The target is a DUF4907 domain-containing protein from Bacteroidaceae.

Target sequence: MKQTHQASTGILLLMSLCLCFCTGRKMQDRQQLFTCSPFPTAQGYGYVILQGSDTLIYQPFIPAIGGRRTFPTETQAKNTGQLVVQKLSEGKSPTLTREEVQNCLNKNSH

Starting nanobody, numbered sequentially along the chain: QVQLQESGGGSVQAGGSLKLSCAASGRTISKDTIGWFRQAPGQDREFVATIRSRGTTFYADSVKGRFTISRDNAKNTGYLQMNSLKPEDTAVYYCAAWDGPFGVDPGNFDYWGQGTQVTVSS

Modelled complex:
Amino acid sequence: MKQTHQASTGILLLMSLCLCFCTGRKMQDRQQLFTCSPFPTAQGYGYVILQGSDTLIYQPFIPAIGGRRTFPTETQAKNTGQLVVQKLSEGKSPTLTREEVQNCLNKNSH
Amino acid sequence: QVQLQESGGGSVQAGGSLKLSCAASGRTISKDTIGWFRQAPGQDREFVATIRSRGTTFYADSVKGRFTISRDNAKNTGYLQMNSLKPEDTAVYYCAAWDGPFGVDPGNFDYWGQGTQVTVSS
């Protein structure tokens, strides 16, 4: 098993493994998983949302703010797409408000 | 040349219904994603609904349960059935199409109609 992972996340997962494999709060696996993959564009980054192997949403530009401006960083694209994944998993519309997008852009560097 | 032509707009009382059509010419849109957007005065163009070529749909939260997007590929036409209309649904409604997966941002769509006015009075 060789997976690159963030040190803080890896440490937390190891400690959790000692306590309990599941807390009984994990989501029911009642719907197909949505995932976010950031991708490079000519001028920055975008994201795709997948459902299984199906490309569900293709978003090469920052949504909601007008124009065709791309995300400056891969992390910003991934953070924004993860909010879309969260909404889809909750059965909500995959659209984002201008405020939600701005919050995702202001969250940085993880 | 590719044209999308909306029809079915007009004025209606709150609680009423309208059905918009988006007829395409110059391109077969059966493989396209169709989107409906709307723009009220002084506001940005807003996503309303989208349908993929294979029939899967998404809706804005504000219209879910009241609006239904559909398509008839044999007629090269998309539709938006709007029920339980509210004054806040008043806008110019635009049809759009492109040959990609879902797009919920106007910038993703290559082809646009000229828009049709929907006015909902209280």

All structures and binding effects described here are computed, and however plausible, none has been measured.

Round 1 tests R52H in CDR2 of the binder, where Arg52 forms a salt bridge with target Asp54 and a hydrogen bond to the backbone of target Thr55. Predicted affinity is lower, and the starting design remains the baseline. His52 makes no stable contact with the target. Histidine is shorter than arginine and mostly uncharged, so it probably cannot replace either interaction.

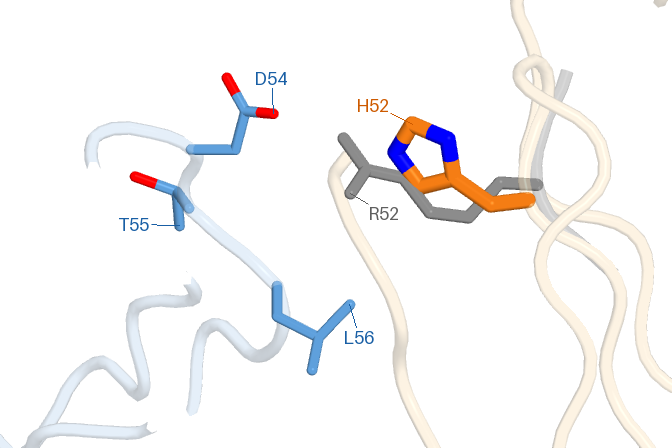
R52H beside target Asp54, Thr55 and Leu56, with the old side chain in gray, the new one in orange and target residues in blue. Throughout, dashed lines are the polar contacts of just the one model drawn; the discussion ignores those that don't recur across predictions.

Round 2 makes F58Y, also in CDR2. Binder Phe58 rests on a hydrophobic patch formed by target Leu56, Ile57, Leu88 and Pro94. The substitution is computed to be unfavorable and is dropped. The variant has no reliable pose from which to read contacts, but the added hydroxyl may be hard to accommodate among nonpolar side chains.

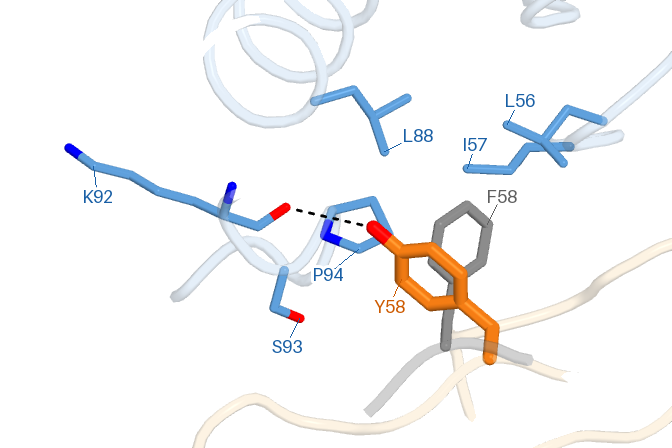
F58Y with target Leu56, Ile57, Leu88, Lys92, Ser93 and Pro94.

Round 3 combines F58Y/Y59H, changing both the residue on that patch and binder Tyr59, whose backbone hydrogen-bonds to target Ser93. The pair has lower predicted affinity than the baseline and is not kept. The binder shifts, leaving its Tyr58 against only target Leu56 and its His59 without a persistent partner. CDR3 gains contacts with target Ile57 and Arg68, but the salt bridges from binder Asp44 to target Arg98 and from binder Arg52 to target Asp54 are lost, as is the contact of binder Phe47 with target Thr95. The result is consistent with a poor fit for tyrosine at position 58, although the effect of Y59H is not isolated.

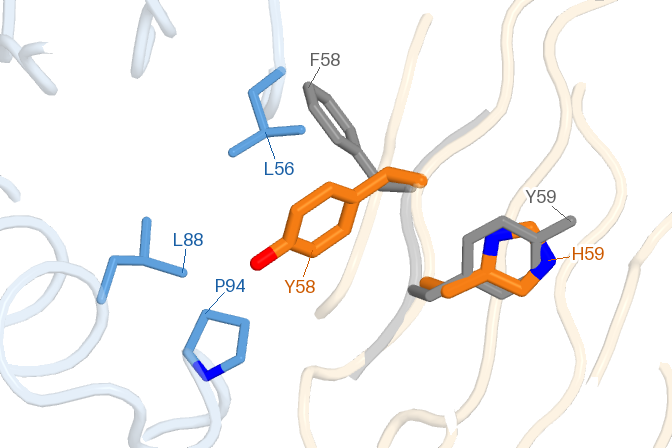
F58Y/Y59H near target Leu56, Leu88 and Pro94, with the old binder laid onto the new pose.

Round 4 moves to CDR3 with G107E. The backbone of binder Gly107 hydrogen-bonds to target Arg68. Predicted affinity is essentially unchanged, and the baseline stands. Glu107 retains the backbone bond and lies against target Gly66 and Arg68 without forming a salt bridge. There appears to be room for a side chain here, but a negative charge brings no evident benefit.

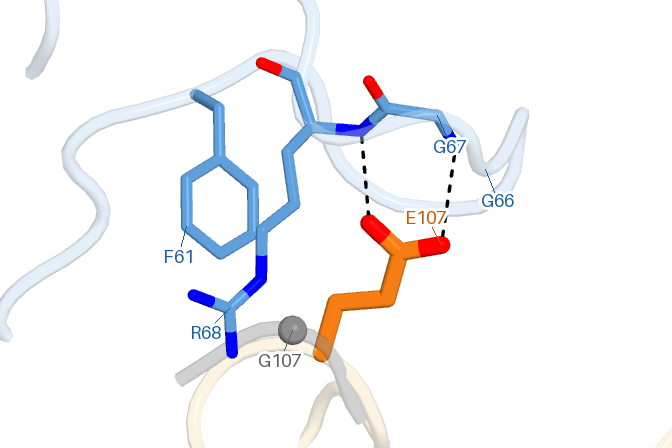
G107E with target Phe61, Gly66, Gly67 and Arg68.

In round 5, F58S replaces the binder ring that covers target Leu56, Ile57, Leu88 and Pro94 with a small polar group. This is computed to be strongly unfavorable and is discarded. No dependable pose emerges. Serine presumably leaves the patch uncovered, giving up the benefit of shielding it from water.

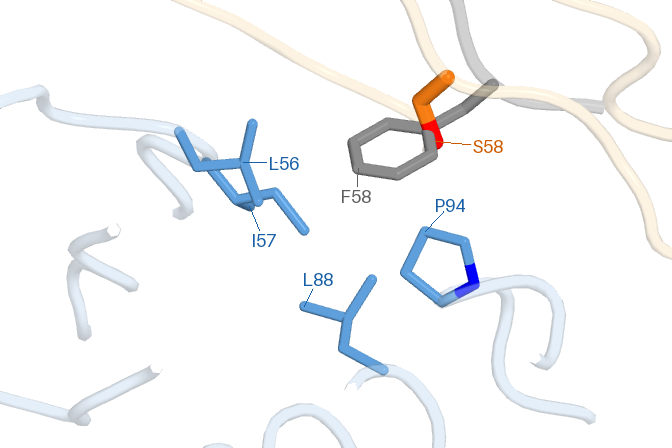
F58S with target Leu56, Ile57, Leu88 and Pro94.

Round 6 tries R52L, again replacing the binder arginine that pairs with target Asp54 and bonds to the Thr55 backbone. Predicted affinity is lower, so Arg52 stays. The placement of this variant is uncertain. Leucine offers neither a charge nor a side-chain hydrogen bond, which suggests that the polar contacts of arginine are useful in the starting design.

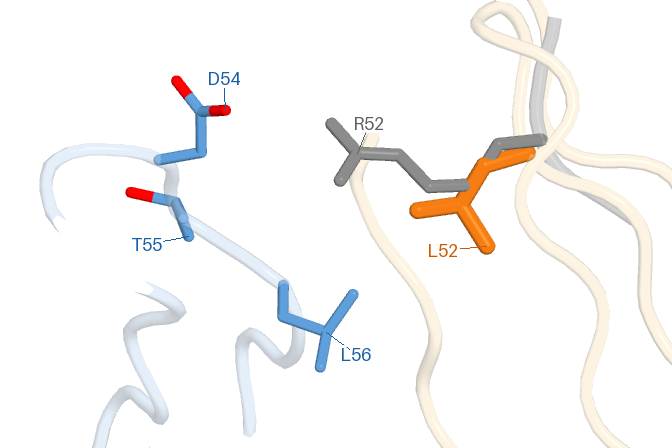
R52L with target Asp54, Thr55 and Leu56.

Round 7 introduces P101A/V104H in CDR3. Binder Pro101 sits against target Thr55 and Tyr58, and binder Val104 against target Thr95. Together the substitutions are computed to be unfavorable, and neither is retained. Ala101 keeps only the Tyr58 contact, while His104 touches target Ile57 and Pro94 and hydrogen-bonds to target Tyr47 and the Pro94 backbone. Elsewhere CDR3 gains contacts with target Thr55 and Arg68, but binder Asp44, Arg52 and Arg54 all lose their salt bridges. Those losses may outweigh the gains, though they cannot be assigned to either substitution alone.

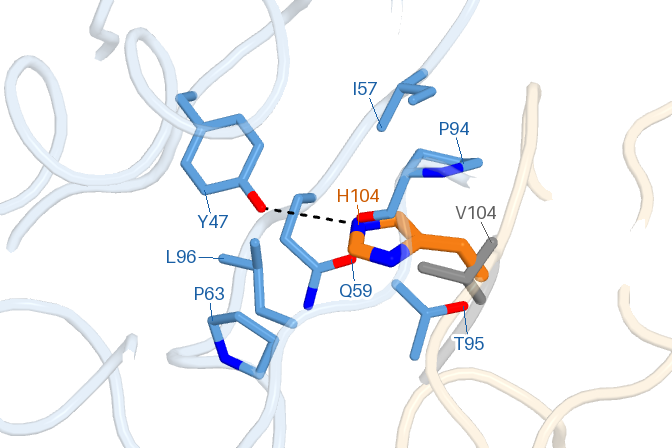
V104H with target Tyr47, Ile57, Gln59, Pro63, Pro94, Thr95 and Leu96.

Round 8 applies G107S/N108V to CDR3. In the baseline, binder Gly107 bonds through its backbone to target Arg68, and binder Asn108 hydrogen-bonds to the backbone of target Tyr58. Predicted affinity is much higher, and this variant becomes the baseline. Ser107 preserves the Arg68 bond, adds a hydrogen bond to target Gln59 and contacts target Phe61. Val108 gives up the asparagine's bond and nestles against Gln59. A small hydroxyl-bearing residue beside a compact hydrophobic one plausibly fits this surface more closely and stiffens the loop, but their separate contributions are unknown.

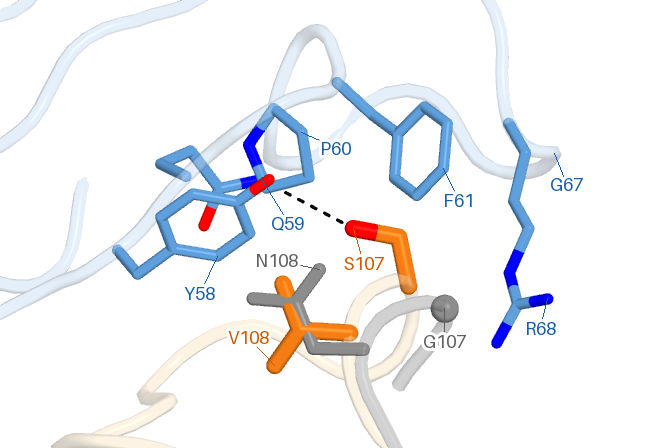
G107S/N108V with target Tyr58, Gln59, Pro60, Phe61, Gly67 and Arg68.

Round 9 examines D105I. Binder Asp105, in CDR3, lies against target Pro63 and hydrogen-bonds to the backbone of target Ala64. The variant has far lower predicted affinity and is set aside. It cannot be placed on the target with confidence. An isoleucine side chain cannot accept a hydrogen bond, so the likely cost is the loss of a polar anchor on this target loop.

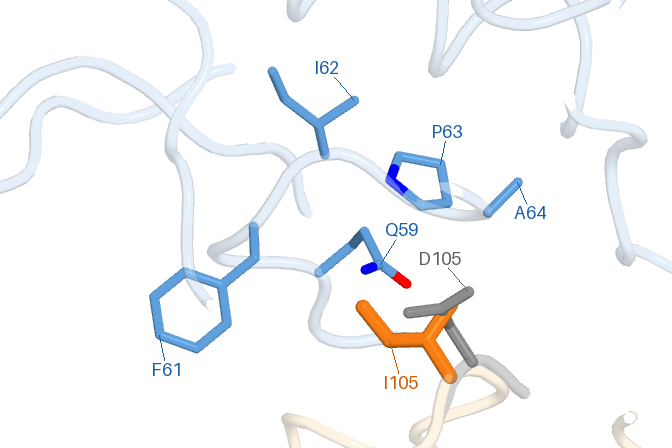
D105I with target Gln59, Phe61, Ile62, Pro63 and Ala64.

Round 10 makes S107K at the binder serine that engages target Gln59, Phe61 and Arg68. The change is computed to be unfavorable, and Ser107 is kept. Lys107 holds the Arg68 backbone bond, extends along target Phe61, Gly67 and Arg68, and bonds to the backbone of target Ile65, but does not bond to Gln59. Binder Asp105 leaves target Pro63 and Ala64 for Gln59, binder Val104 loses a contact with target Pro94, and binder Val108 gains one with target Pro60. The long side chain seems to rearrange CDR3 at the expense of the Asp105 anchor.

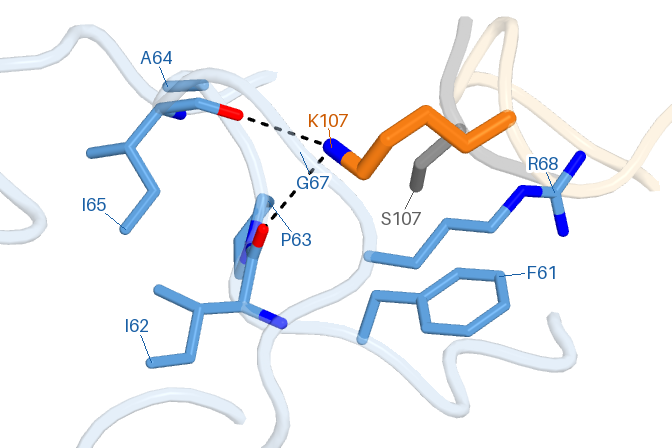
S107K with target Phe61, Ile62, Pro63, Ala64, Ile65, Gly67 and Arg68.

Round 11 returns to CDR2 with F58I, replacing the binder phenylalanine that spans target Leu56, Ile57, Leu88 and Pro94. Predicted affinity is higher, and the substitution joins G107S/N108V in the baseline. Ile58 contacts target Ile57 and Pro94, while the salt bridge from binder Arg54 to target Asp54 and the bond from binder Tyr59 to target Ser93 disappear. These thinner contacts do not explain the gain. One possibility is that an aliphatic side chain keeps the patch covered while fitting it more easily than a rigid ring.

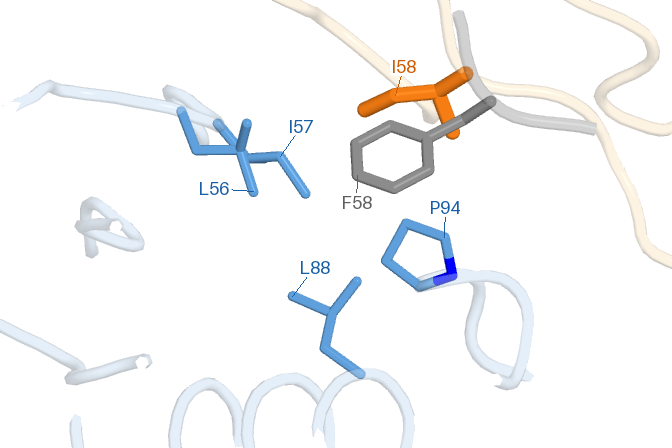
F58I with target Leu56, Ile57, Leu88 and Pro94.

Round 12 tests F102L in CDR3. Binder Phe102 forms backbone-to-backbone hydrogen bonds with Leu56 and Tyr58 of a target strand, and its ring touches target Leu56 and Ile57. The substitution is computed to be favorable and is carried forward. Leu102 maintains the backbone pairing and the Leu56 contact but no longer reaches Ile57. Binder Val104 also loses contact with target Pro94, and binder Val108 with target Gln59. No new contact accounts for the result, although a smaller side chain may let the paired backbones settle with less strain.

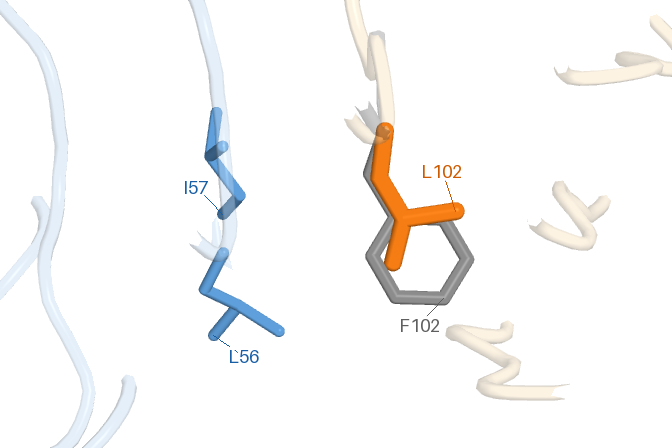
F102L with target Leu56 and Ile57.

Round 13 pairs L102F/V104L. Binder Leu102 lies along the target strand at Leu56 and Tyr58, and binder Val104 touches target Ile57 and Thr95. Predicted affinity is markedly lower, and the baseline is unchanged. Phe102 regains target Ile57, Leu104 adds target Pro94, and binder Tyr59 recovers its bond to target Ser93. However, binder Ser107 loses its bond to target Gln59, and framework Asp61 and Lys64 lose their interactions with target Lys92 and Gly91, respectively. Reversing round 12 probably explains part of the decline, and enlarging two side chains that both meet Ile57 may crowd the interface.

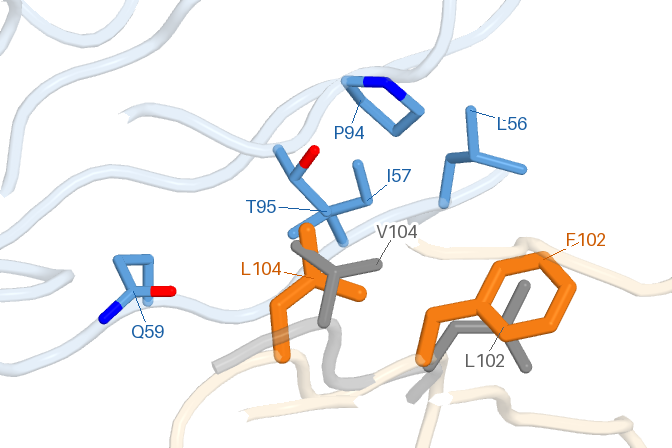
L102F/V104L with target Leu56, Ile57, Gln59, Pro94 and Thr95.

Round 14 makes K31R/R52N. Binder Lys31, in CDR1, has no lasting target contact, and binder Arg52 by now retains only its hydrogen bond to the backbone of target Thr55. The pair is computed to be about neutral and is not adopted. Neither Arg31 nor Asn52 engages the target consistently. Arg52 may be easier to replace than in rounds 1 and 6 because its salt bridge is already absent, although the different replacement and the accompanying K31R leave this uncertain.

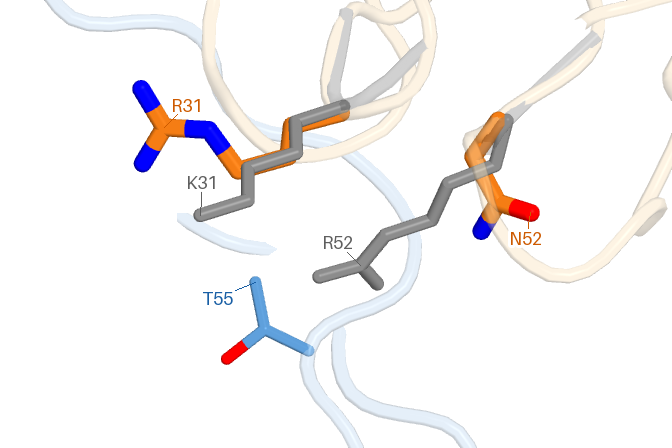
K31R/R52N with target Thr55.

Round 15 tries I58L, where binder Ile58 contacts target Leu56, Ile57 and Pro94 in the current baseline. Predicted affinity barely moves, and Ile58 is retained. Leu58 touches only target Ile57, while binder Val104 picks up target Pro94. The patch appears to accept either aliphatic isomer, so size and nonpolar character probably matter more than branching.

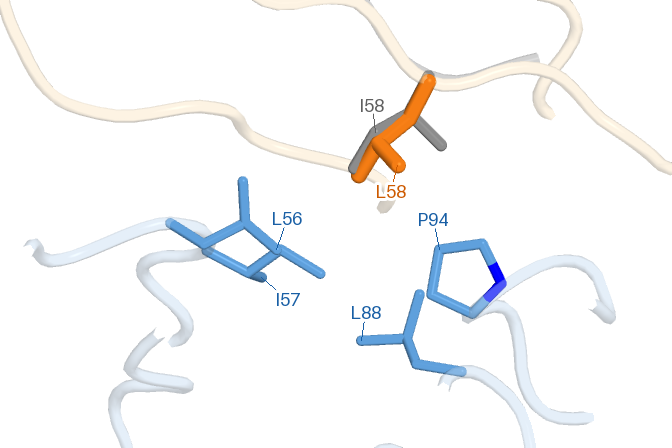
I58L with target Leu56, Ile57, Leu88 and Pro94.

In round 16, V108W places a large aromatic residue in CDR3 where binder Val108 now rests against target Tyr58. The substitution is computed to be highly unfavorable, and valine stays. The variant yields no trustworthy pose. The indole ring is probably too bulky for the space beside the target strand.

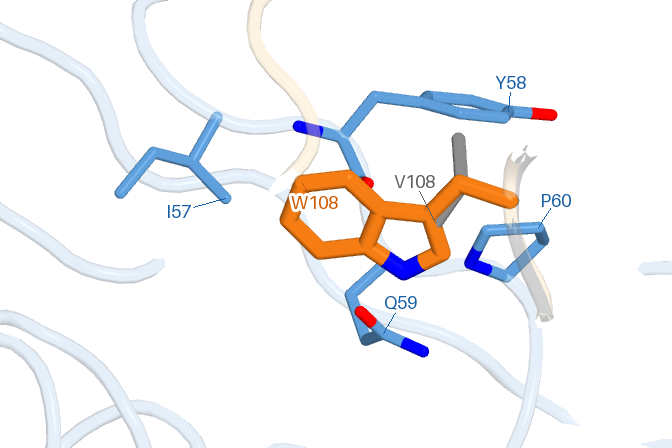
V108W near target Ile57, Tyr58, Gln59 and Pro60, with the variant laid onto the earlier design's pose.

Round 17 introduces D110E at a CDR3 aspartate that forms a salt bridge with target Arg68. Predicted affinity is about the same, so the baseline is kept. Glu110 retains the charge but makes only marginal contact with Arg68, suggesting that the salt bridge contributes little.

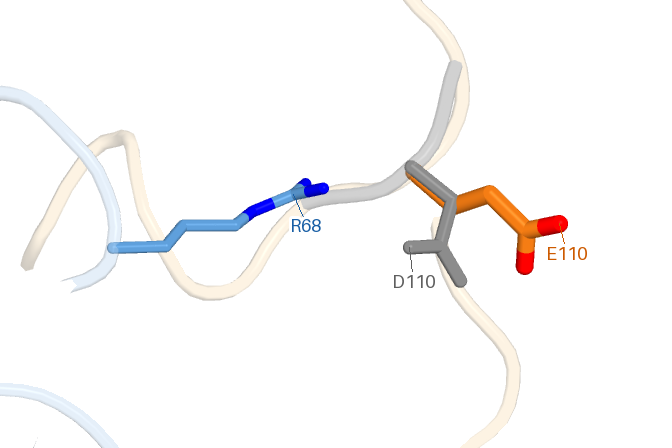
D110E with target Arg68.

Round 18 tests D110L, removing the charge from the same binder partner of target Arg68. This too is computed to be roughly neutral, and Asp110 remains. Leu110 only grazes Arg68. The tolerance of both glutamate and leucine fits a peripheral ion pair whose benefit is largely offset by competition from water.

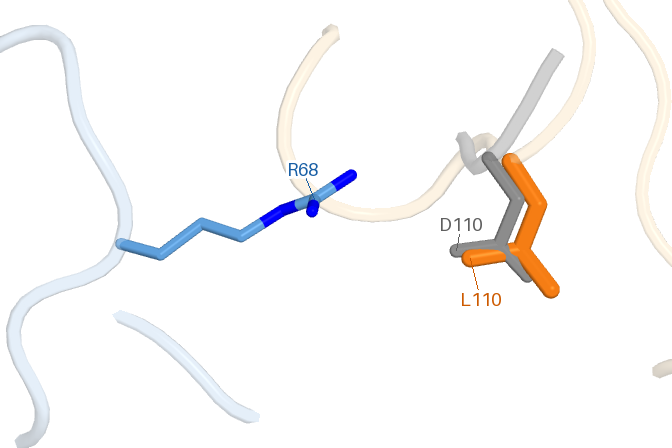
D110L with target Arg68.

The best design overall is the baseline reached in round 12, carrying F58I/F102L/G107S/N108V. Its modelled interface is confident, and its predicted affinity is much higher than that of the starting nanobody.

Final sequence: QVQLQESGGGSVQAGGSLKLSCAASGRTISKDTIGWFRQAPGQDREFVATIRSRGTTIYADSVKGRFTISRDNAKNTGYLQMNSLKPEDTAVYYCAAWDGPLGVDPSVFDYWGQGTQVTVSS

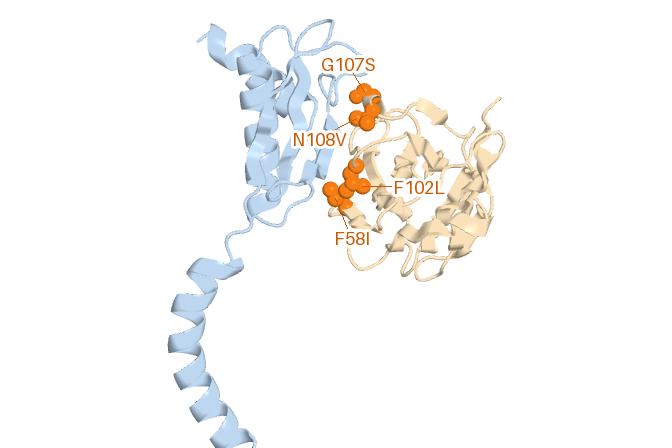
The whole final complex, with the target in pale blue, the binder in pale orange and the side chains that differ from the start as orange spheres.

Against this target, the predictions favor a binder that follows the strand from target Thr55 to Gln59 with compact side chains. Binder position 102 pairs its backbone with target Leu56 and Tyr58 and does better as leucine than as phenylalanine. Binder position 58 favors isoleucine or leucine on the hydrophobic patch around target Ile57 and Pro94. At the adjoining target loop, the preferred arrangement has binder Asp105 bonding to the Ala64 backbone and binder Ser107 engaging Gln59, Phe61 and Arg68, with Val108 alongside. Serine and valine are supported as a pair.

Binder Trp98, Pro101 and Val104 also line the strand, while framework Asp44, Phe47, Asp61 and Lys64 meet the target between Gly91 and Arg98, though none of these is tested alone. Binder position 110 is permissive, and Arg52 seems to matter mainly when it reaches target Asp54. The predictions argue against serine or tyrosine at binder position 58, isoleucine at 105, lysine at 107, tryptophan at 108, and added bulk at 102 and 104 together. They reward close fit and preserved backbone hydrogen bonds more consistently than larger side chains or extra contacts.